# Design review: a nanobody against ribosomal protein S30

The target, 30S ribosomal protein S30 from Cellvibrionaceae: MRSPNAIVYRDIDASQALNHTIHRKLDKLNRFCDQINSSRVVLGTPHQHSNKGKLFRAQIELGIKGQPVILHQDNASLHIAVRDLFKAAERKLKEVSGKRADHGHEKPQLDLGEDLH

The starting nanobody (VHH): EVQLVESGGGLVQPGGSLRLSCAASRFTFSSFYMYWVRQAPGKGLEWVSEISRDGSTTKYPDSVKGRFTISRDNAKNTLYLQMNSLRPEDTAVYYCAALYIRPGPREVEYPWYRGQGTLVTVSS

The site combines the target's N-terminal segment, including a strand from Asn5 to Arg10, with a helix face bearing His20, His23 and Asp27. The binder's CDR3 runs along that segment, with Arg106, Val108, Tyr110 and Trp112 pairing backbone to backbone with target Asp11, Tyr9, Ile7 and Asn5, respectively. Binder Glu107 and Glu109 form salt bridges with target Arg10 and Arg40, while binder Tyr35, Leu45 and Trp47 lie against the helix.

Numbering is sequential along each chain and follows no antibody scheme. The structures and binding effects described here, however plausible, are computed and have not been measured.

## 1. Asparagine in place of Tyr33

With asparagine in place of Tyr33 in CDR1, the nanobody is expected to be a stronger binder. Neither residue makes a lasting contact with the target. The pose shifts and binder Trp112 gains packing against target Asn5, so the benefit may be indirect. This variant becomes the best design so far.

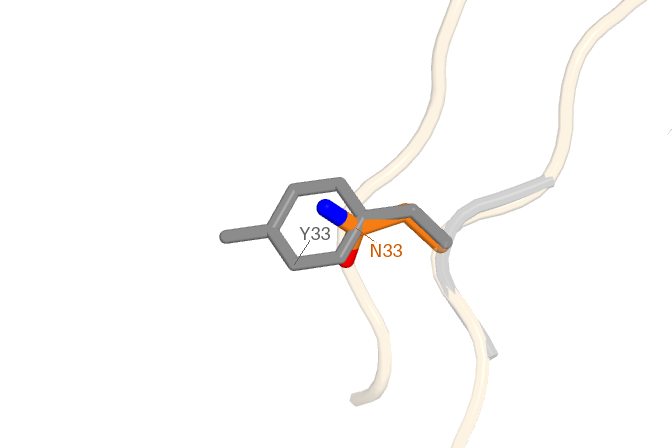
Binder position 33, with the old tyrosine in gray overlaid on the new asparagine in orange; target residues, blue in close-ups, are too distant to appear. The close-ups each come from a single predicted structure, whose polar contacts are dashed; the discussion ignores those that don't recur across predictions.

## 2. Threonine in place of Val108

Threonine in place of Val108 leaves predicted binding essentially unchanged. The pose moves, but both residues make the same backbone hydrogen bond with target Tyr9. They are similar in size and branched at the beta carbon, a shape that suits an extended strand. Valine stays.

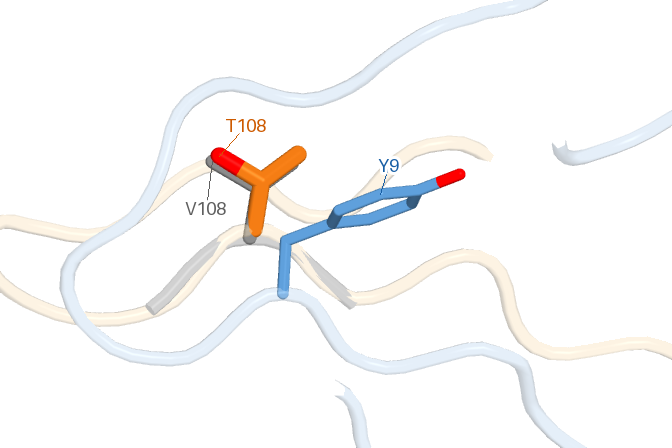
Threonine in place of binder Val108, beside target Tyr9.

## 3. Phenylalanine in place of Trp112

With phenylalanine in place of Trp112, predicted binding is reduced. Tryptophan rests against target Asn5, Ala6, His23 and Leu26, spanning strand and helix. Phenylalanine keeps the Asn5 and His23 contacts and adds a backbone hydrogen bond to target Ser3, but no longer reaches Ala6 or Leu26. The smaller ring probably covers too little surface in this setting, and the mutation is set aside.

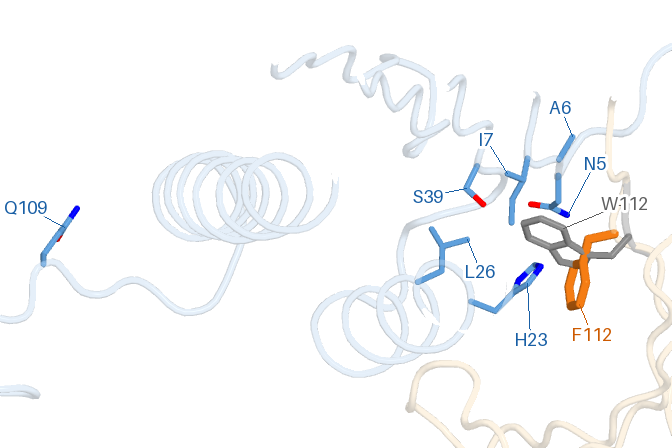
Phenylalanine in place of binder Trp112, among target residues including Asn5, Ala6, His23 and Leu26.

## 4. Glycine in place of Trp112

Glycine in place of Trp112 is expected to give a much weaker binder. No reliable pose emerges, so its contacts cannot be described. Glycine has no side chain to fill the space between the target's strand and helix, and its flexibility may also loosen the pairing with target Asn5. Tryptophan is retained.

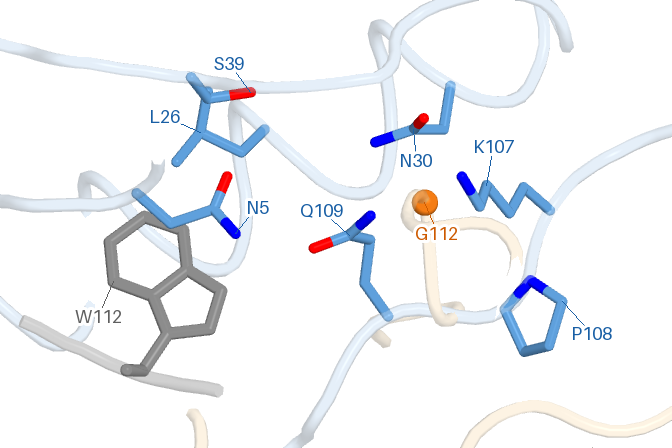
Glycine in place of binder Trp112, overlaid on the earlier pose near target Asn5, Leu26 and Asn30.

## 5. Serine in place of Arg106, asparagine in place of Tyr113

Serine in place of Arg106, together with asparagine in place of Tyr113, sharply reduces predicted binding. Arginine had offered target Asp11 a salt bridge, packing and a backbone hydrogen bond, while tyrosine had lain against target Ser3 and Pro4. The variant cannot be placed with confidence. Both ends of the paired strand may suffer, but the two effects cannot be separated, and neither mutation is kept.

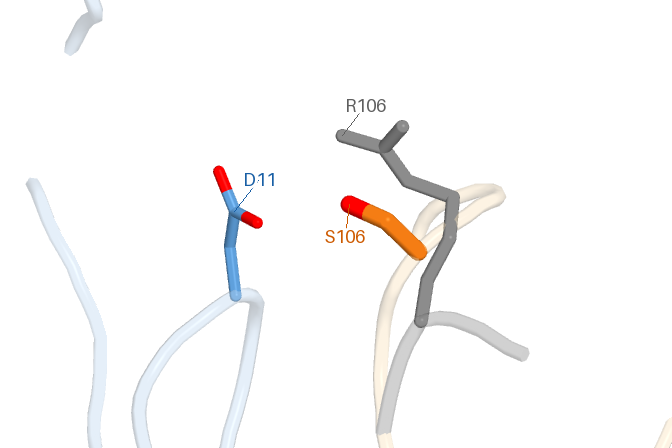
Serine in place of binder Arg106, with target Asp11.

## 6. Leucine in place of Pro111, phenylalanine in place of Trp112

With leucine in place of Pro111 and phenylalanine in place of Trp112, predicted binding is improved. Proline only grazes target Ser3, Asn5 and Ala6, whereas leucine settles against Pro4 and Ala6. Phenylalanine keeps the backbone bond to target Asn5 but packs only against His23. As the pose shifts, binder Gln3 meets target Met1, binder Glu109 leaves target Ala6, and binder Arg114 approaches the like charge of target Arg2.

Since phenylalanine alone is unfavorable in trial 3, leucine appears to make the difference, probably by covering a small nonpolar patch. Both mutations are carried forward.

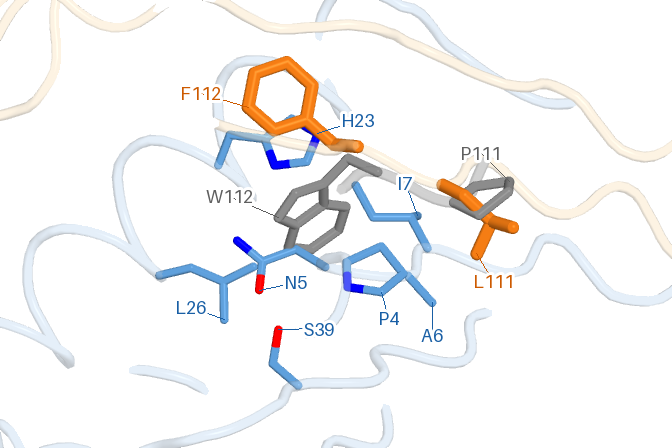
Leucine and phenylalanine in place of binder Pro111 and Trp112, near target Pro4, Asn5, Ala6 and His23.

## 7. Tryptophan in place of Tyr110

The variant with tryptophan in place of Tyr110 is expected to be a weaker binder. It preserves the backbone bond to target Ile7 and the packing against Tyr9 and Ala14, and adds packing against Ile7 and Gln16. Elsewhere, binder Gln3 loses target Met1. These contacts do not readily explain the result, though the larger ring may fit less comfortably. Tyrosine stays.

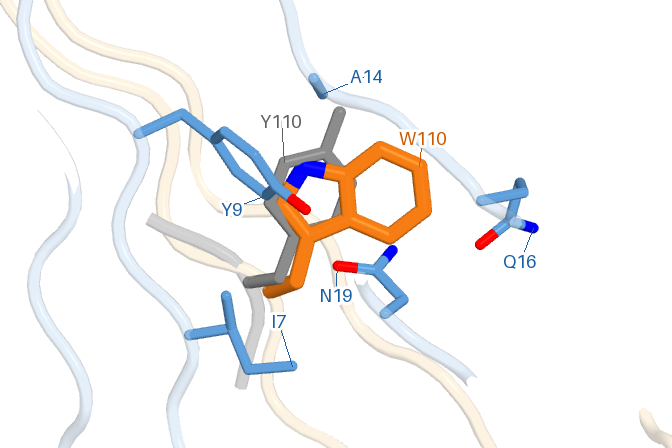
Tryptophan in place of binder Tyr110, with target Ile7, Tyr9, Ala14, Gln16 and Asn19.

## 8. Tyrosine in place of Val108, tryptophan in place of Tyr110

Combining tyrosine in place of Val108 with tryptophan in place of Tyr110 greatly reduces predicted binding. The original residues pair with target Tyr9 and Ile7, while the variant has no dependable pose. The drop exceeds that for tryptophan alone. Residues two apart on a strand point the same way, so the two large rings may crowd each other. Both mutations are dropped.

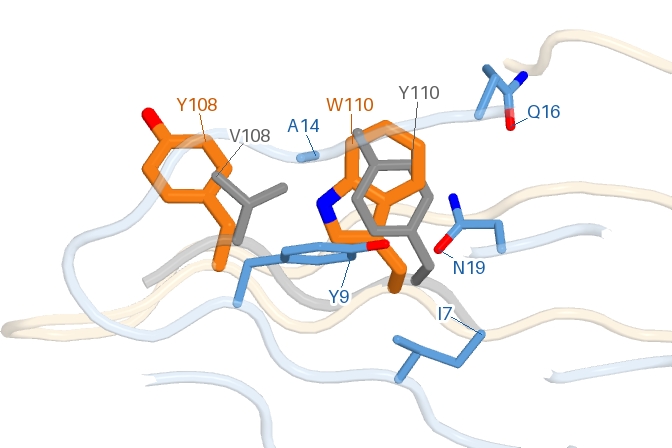
Tyrosine and tryptophan in place of binder Val108 and Tyr110, with target Ile7, Tyr9 and Ala14.

## 9. Aspartate in place of Tyr110, asparagine in place of Phe112

With aspartate in place of Tyr110 and asparagine in place of Phe112, a far weaker binder is expected. The rings had covered target Tyr9, Ala14 and His23, and without them the binder's placement is uncertain. Short polar side chains are probably poor substitutes on this surface, although neither mutation is tested alone. The best design so far stands.

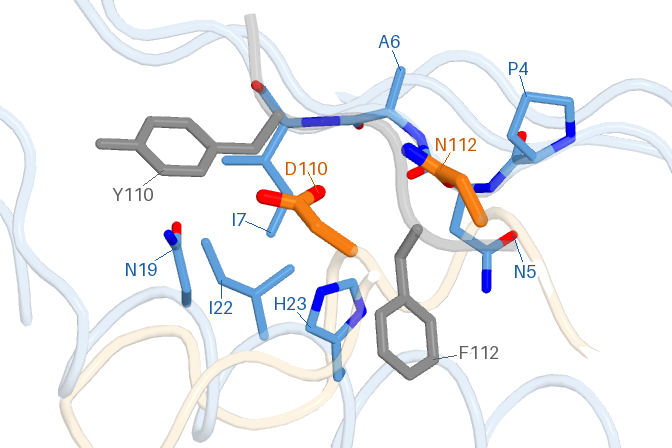
Aspartate and asparagine in place of binder Tyr110 and Phe112, overlaid on the earlier pose near target Asn5, Ile7, Asn19 and His23.

## 10. Isoleucine in place of Val108, valine in place of Tyr113

Isoleucine in place of Val108 and valine in place of Tyr113 together reduce predicted binding. Isoleucine maintains the backbone bond to target Tyr9. Valine gives up tyrosine's packing against target Pro4 and merely brushes Arg2, while binder Gln116 picks up target Met1. The lost Pro4 contact is a plausible cause, but added bulk at 108 could also contribute. Neither mutation is adopted.

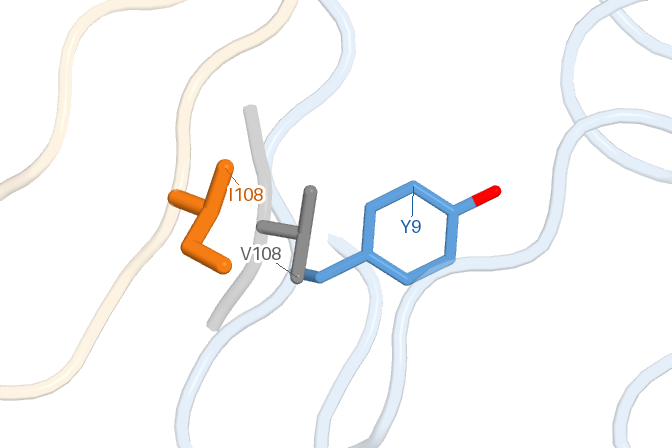
Isoleucine in place of binder Val108 beside target Tyr9, with the old binder overlaid on the new pose.

## 11. Phenylalanine in place of Leu111

Phenylalanine in place of Leu111 is expected to make the nanobody a weaker binder. Both side chains lie against target Pro4 and Ala6, so the contacts alone give no explanation. Leucine's branched shape may suit this small patch better than a rigid, flat ring, and it is retained.

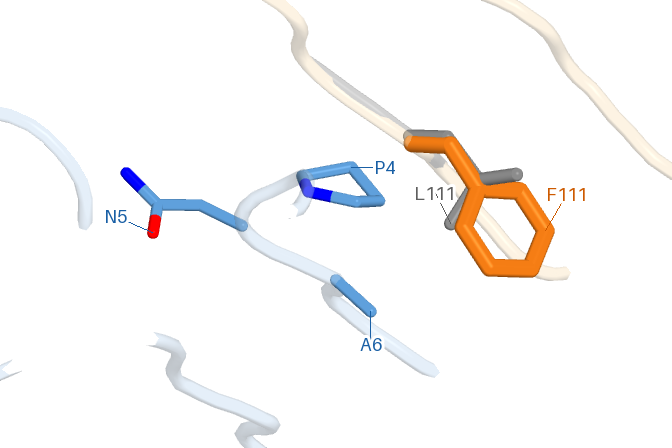
Phenylalanine in place of binder Leu111, beside target Pro4, Asn5 and Ala6.

## 12. Glutamate in place of Arg106, lysine in place of Phe112

With glutamate in place of Arg106 and lysine in place of Phe112, predicted binding is severely reduced. No trustworthy pose is found. Glutamate puts a negative charge where arginine had paired with target Asp11, and lysine puts a flexible, charged chain where a ring had met target His23. Either could be damaging, and both are discarded.

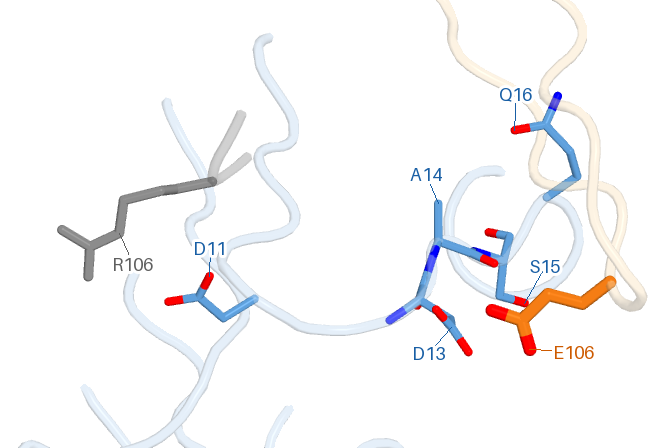
Glutamate in place of binder Arg106, overlaid on the earlier pose near target Asp11, Asp13 and Ala14.

## 13. Tyrosine in place of Asn33, threonine in place of Val108

Tyrosine in place of Asn33, paired with threonine in place of Val108, is expected to give a much stronger binder. Position 33 still has no stable target contact, and position 108 keeps its backbone bond to target Tyr9. The new contact lies elsewhere, in a hydrogen bond from binder Tyr35 to target Gln16.

That bond may help, but neither mutation can take the credit alone. Trial 1 favors asparagine at 33 and trial 2 is indifferent to threonine, so their effects seem to depend on each other or on the residues now at 111 and 112. This becomes the best design so far.

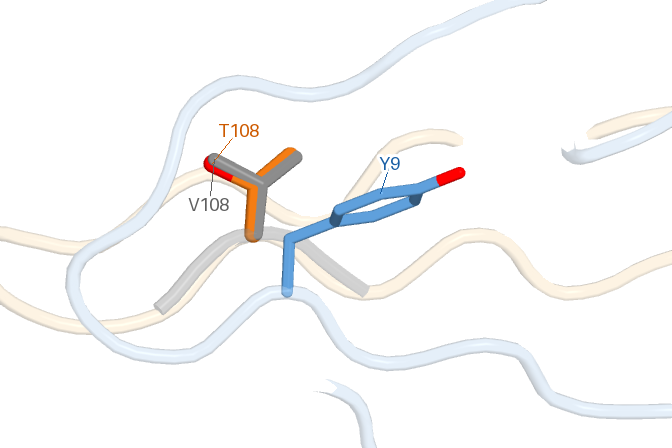
Threonine in place of binder Val108, next to target Tyr9.

## 14. Tryptophan in place of Tyr113

With tryptophan in place of Tyr113, predicted binding is about the same. Either ring rests on target Pro4, in keeping with the common pairing of aromatic faces with proline. The larger ring seems to add nothing useful, so tyrosine remains.

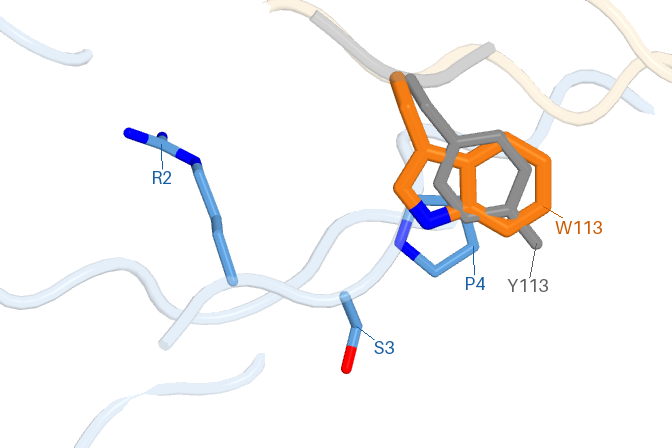
Tryptophan in place of binder Tyr113, with target Arg2, Ser3 and Pro4.

## 15. Phenylalanine in place of Thr108, glutamine in place of Tyr110

Phenylalanine in place of Thr108 and glutamine in place of Tyr110 leave predicted binding greatly reduced. The backbone bonds to target Tyr9 and Ile7 both survive. Glutamine, however, trades tyrosine's packing against target Tyr9 and Ala14 for a hydrogen bond to Asn19, and binder Tyr35 loses its bond to target Gln16. Backbone pairing alone appears insufficient, though the cost cannot be divided between the mutations. Neither is kept.

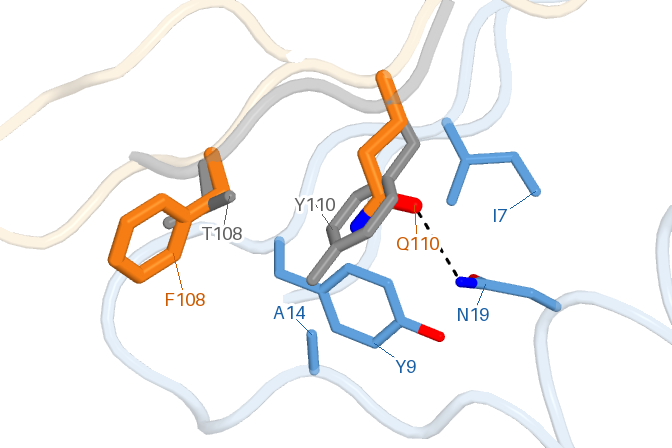
Phenylalanine and glutamine in place of binder Thr108 and Tyr110, with target Ile7, Tyr9, Ala14 and Asn19.

## 16. Valine in place of Thr108, threonine in place of Leu111

With valine in place of Thr108 and threonine in place of Leu111, the design is expected to be a weaker binder. Valine holds the backbone bond to target Tyr9, but the shorter, more polar threonine only skims the Pro4 and Ala6 patch that leucine had covered. Binder Tyr35 also loses its bond to target Gln16. Binder Tyr113 and Arg114 gain contacts with target Ser3, apparently too little to compensate. Both mutations are set aside.

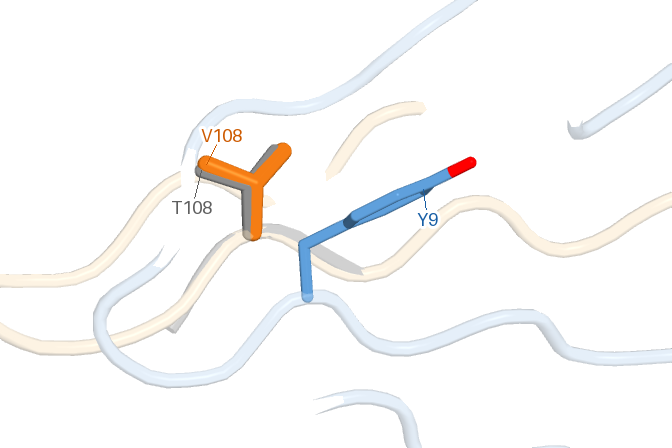
Valine in place of binder Thr108, beside target Tyr9.

## The best design overall

The design from trial 13 is the best overall and is expected to be a much stronger binder than the start. It differs by Thr108, Leu111 and Phe112, with position 33 back to its original tyrosine.

Its sequence: EVQLVESGGGLVQPGGSLRLSCAASRFTFSSFYMYWVRQAPGKGLEWVSEISRDGSTTKYPDSVKGRFTISRDNAKNTLYLQMNSLRPEDTAVYYCAALYIRPGPRETEYLFYRGQGTLVTVSS

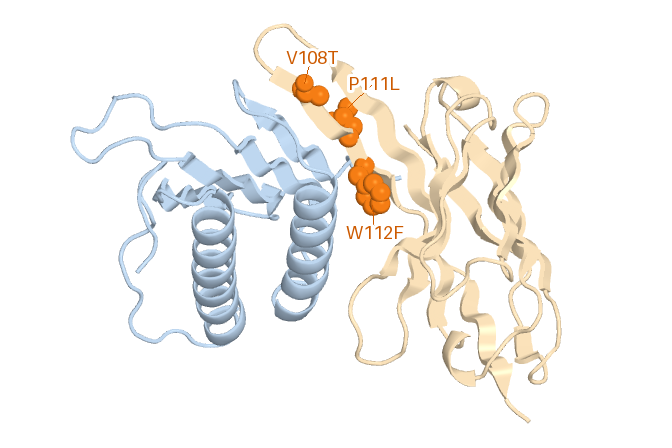
The final complex, with the target in pale blue, the binder in pale orange and side chains that differ from the start as orange spheres.

## What this target wants from a binder

The predictions favor a CDR3 that pairs with the target's N-terminal strand through the backbones of binder positions 106, 108, 110 and 112. Position 108 does best with a small beta-branched residue, threonine in the best design. Tyrosine is preferred at 110, against target Tyr9 and Ala14, and leucine at 111, over target Pro4 and Ala6. Position 112 suits an aromatic ring against target His23, with phenylalanine favored only alongside Leu111. At 113, either tyrosine or tryptophan serves to cover target Pro4.

Around this core, the confidently modelled final interface matches charges: binder Arg106, Glu107, Glu109 and Arg114 meet target Asp11, Arg10, Arg40 and Asp27, respectively. Binder Leu45 and Trp47 cover the helix, and binder Tyr35 and Gln39 hydrogen bond to its Gln16 and Asp27. None of these positions is tested individually.

The predictions disfavor larger rings at 110 and 111 and glycine at 112. They also disfavor combinations that put a ring at 108, replace the rings at 110, 112 or 113 with nonaromatic side chains, or remove Arg106. Because a mutation can fare differently as its neighbors change, each is best judged in the design that will carry it.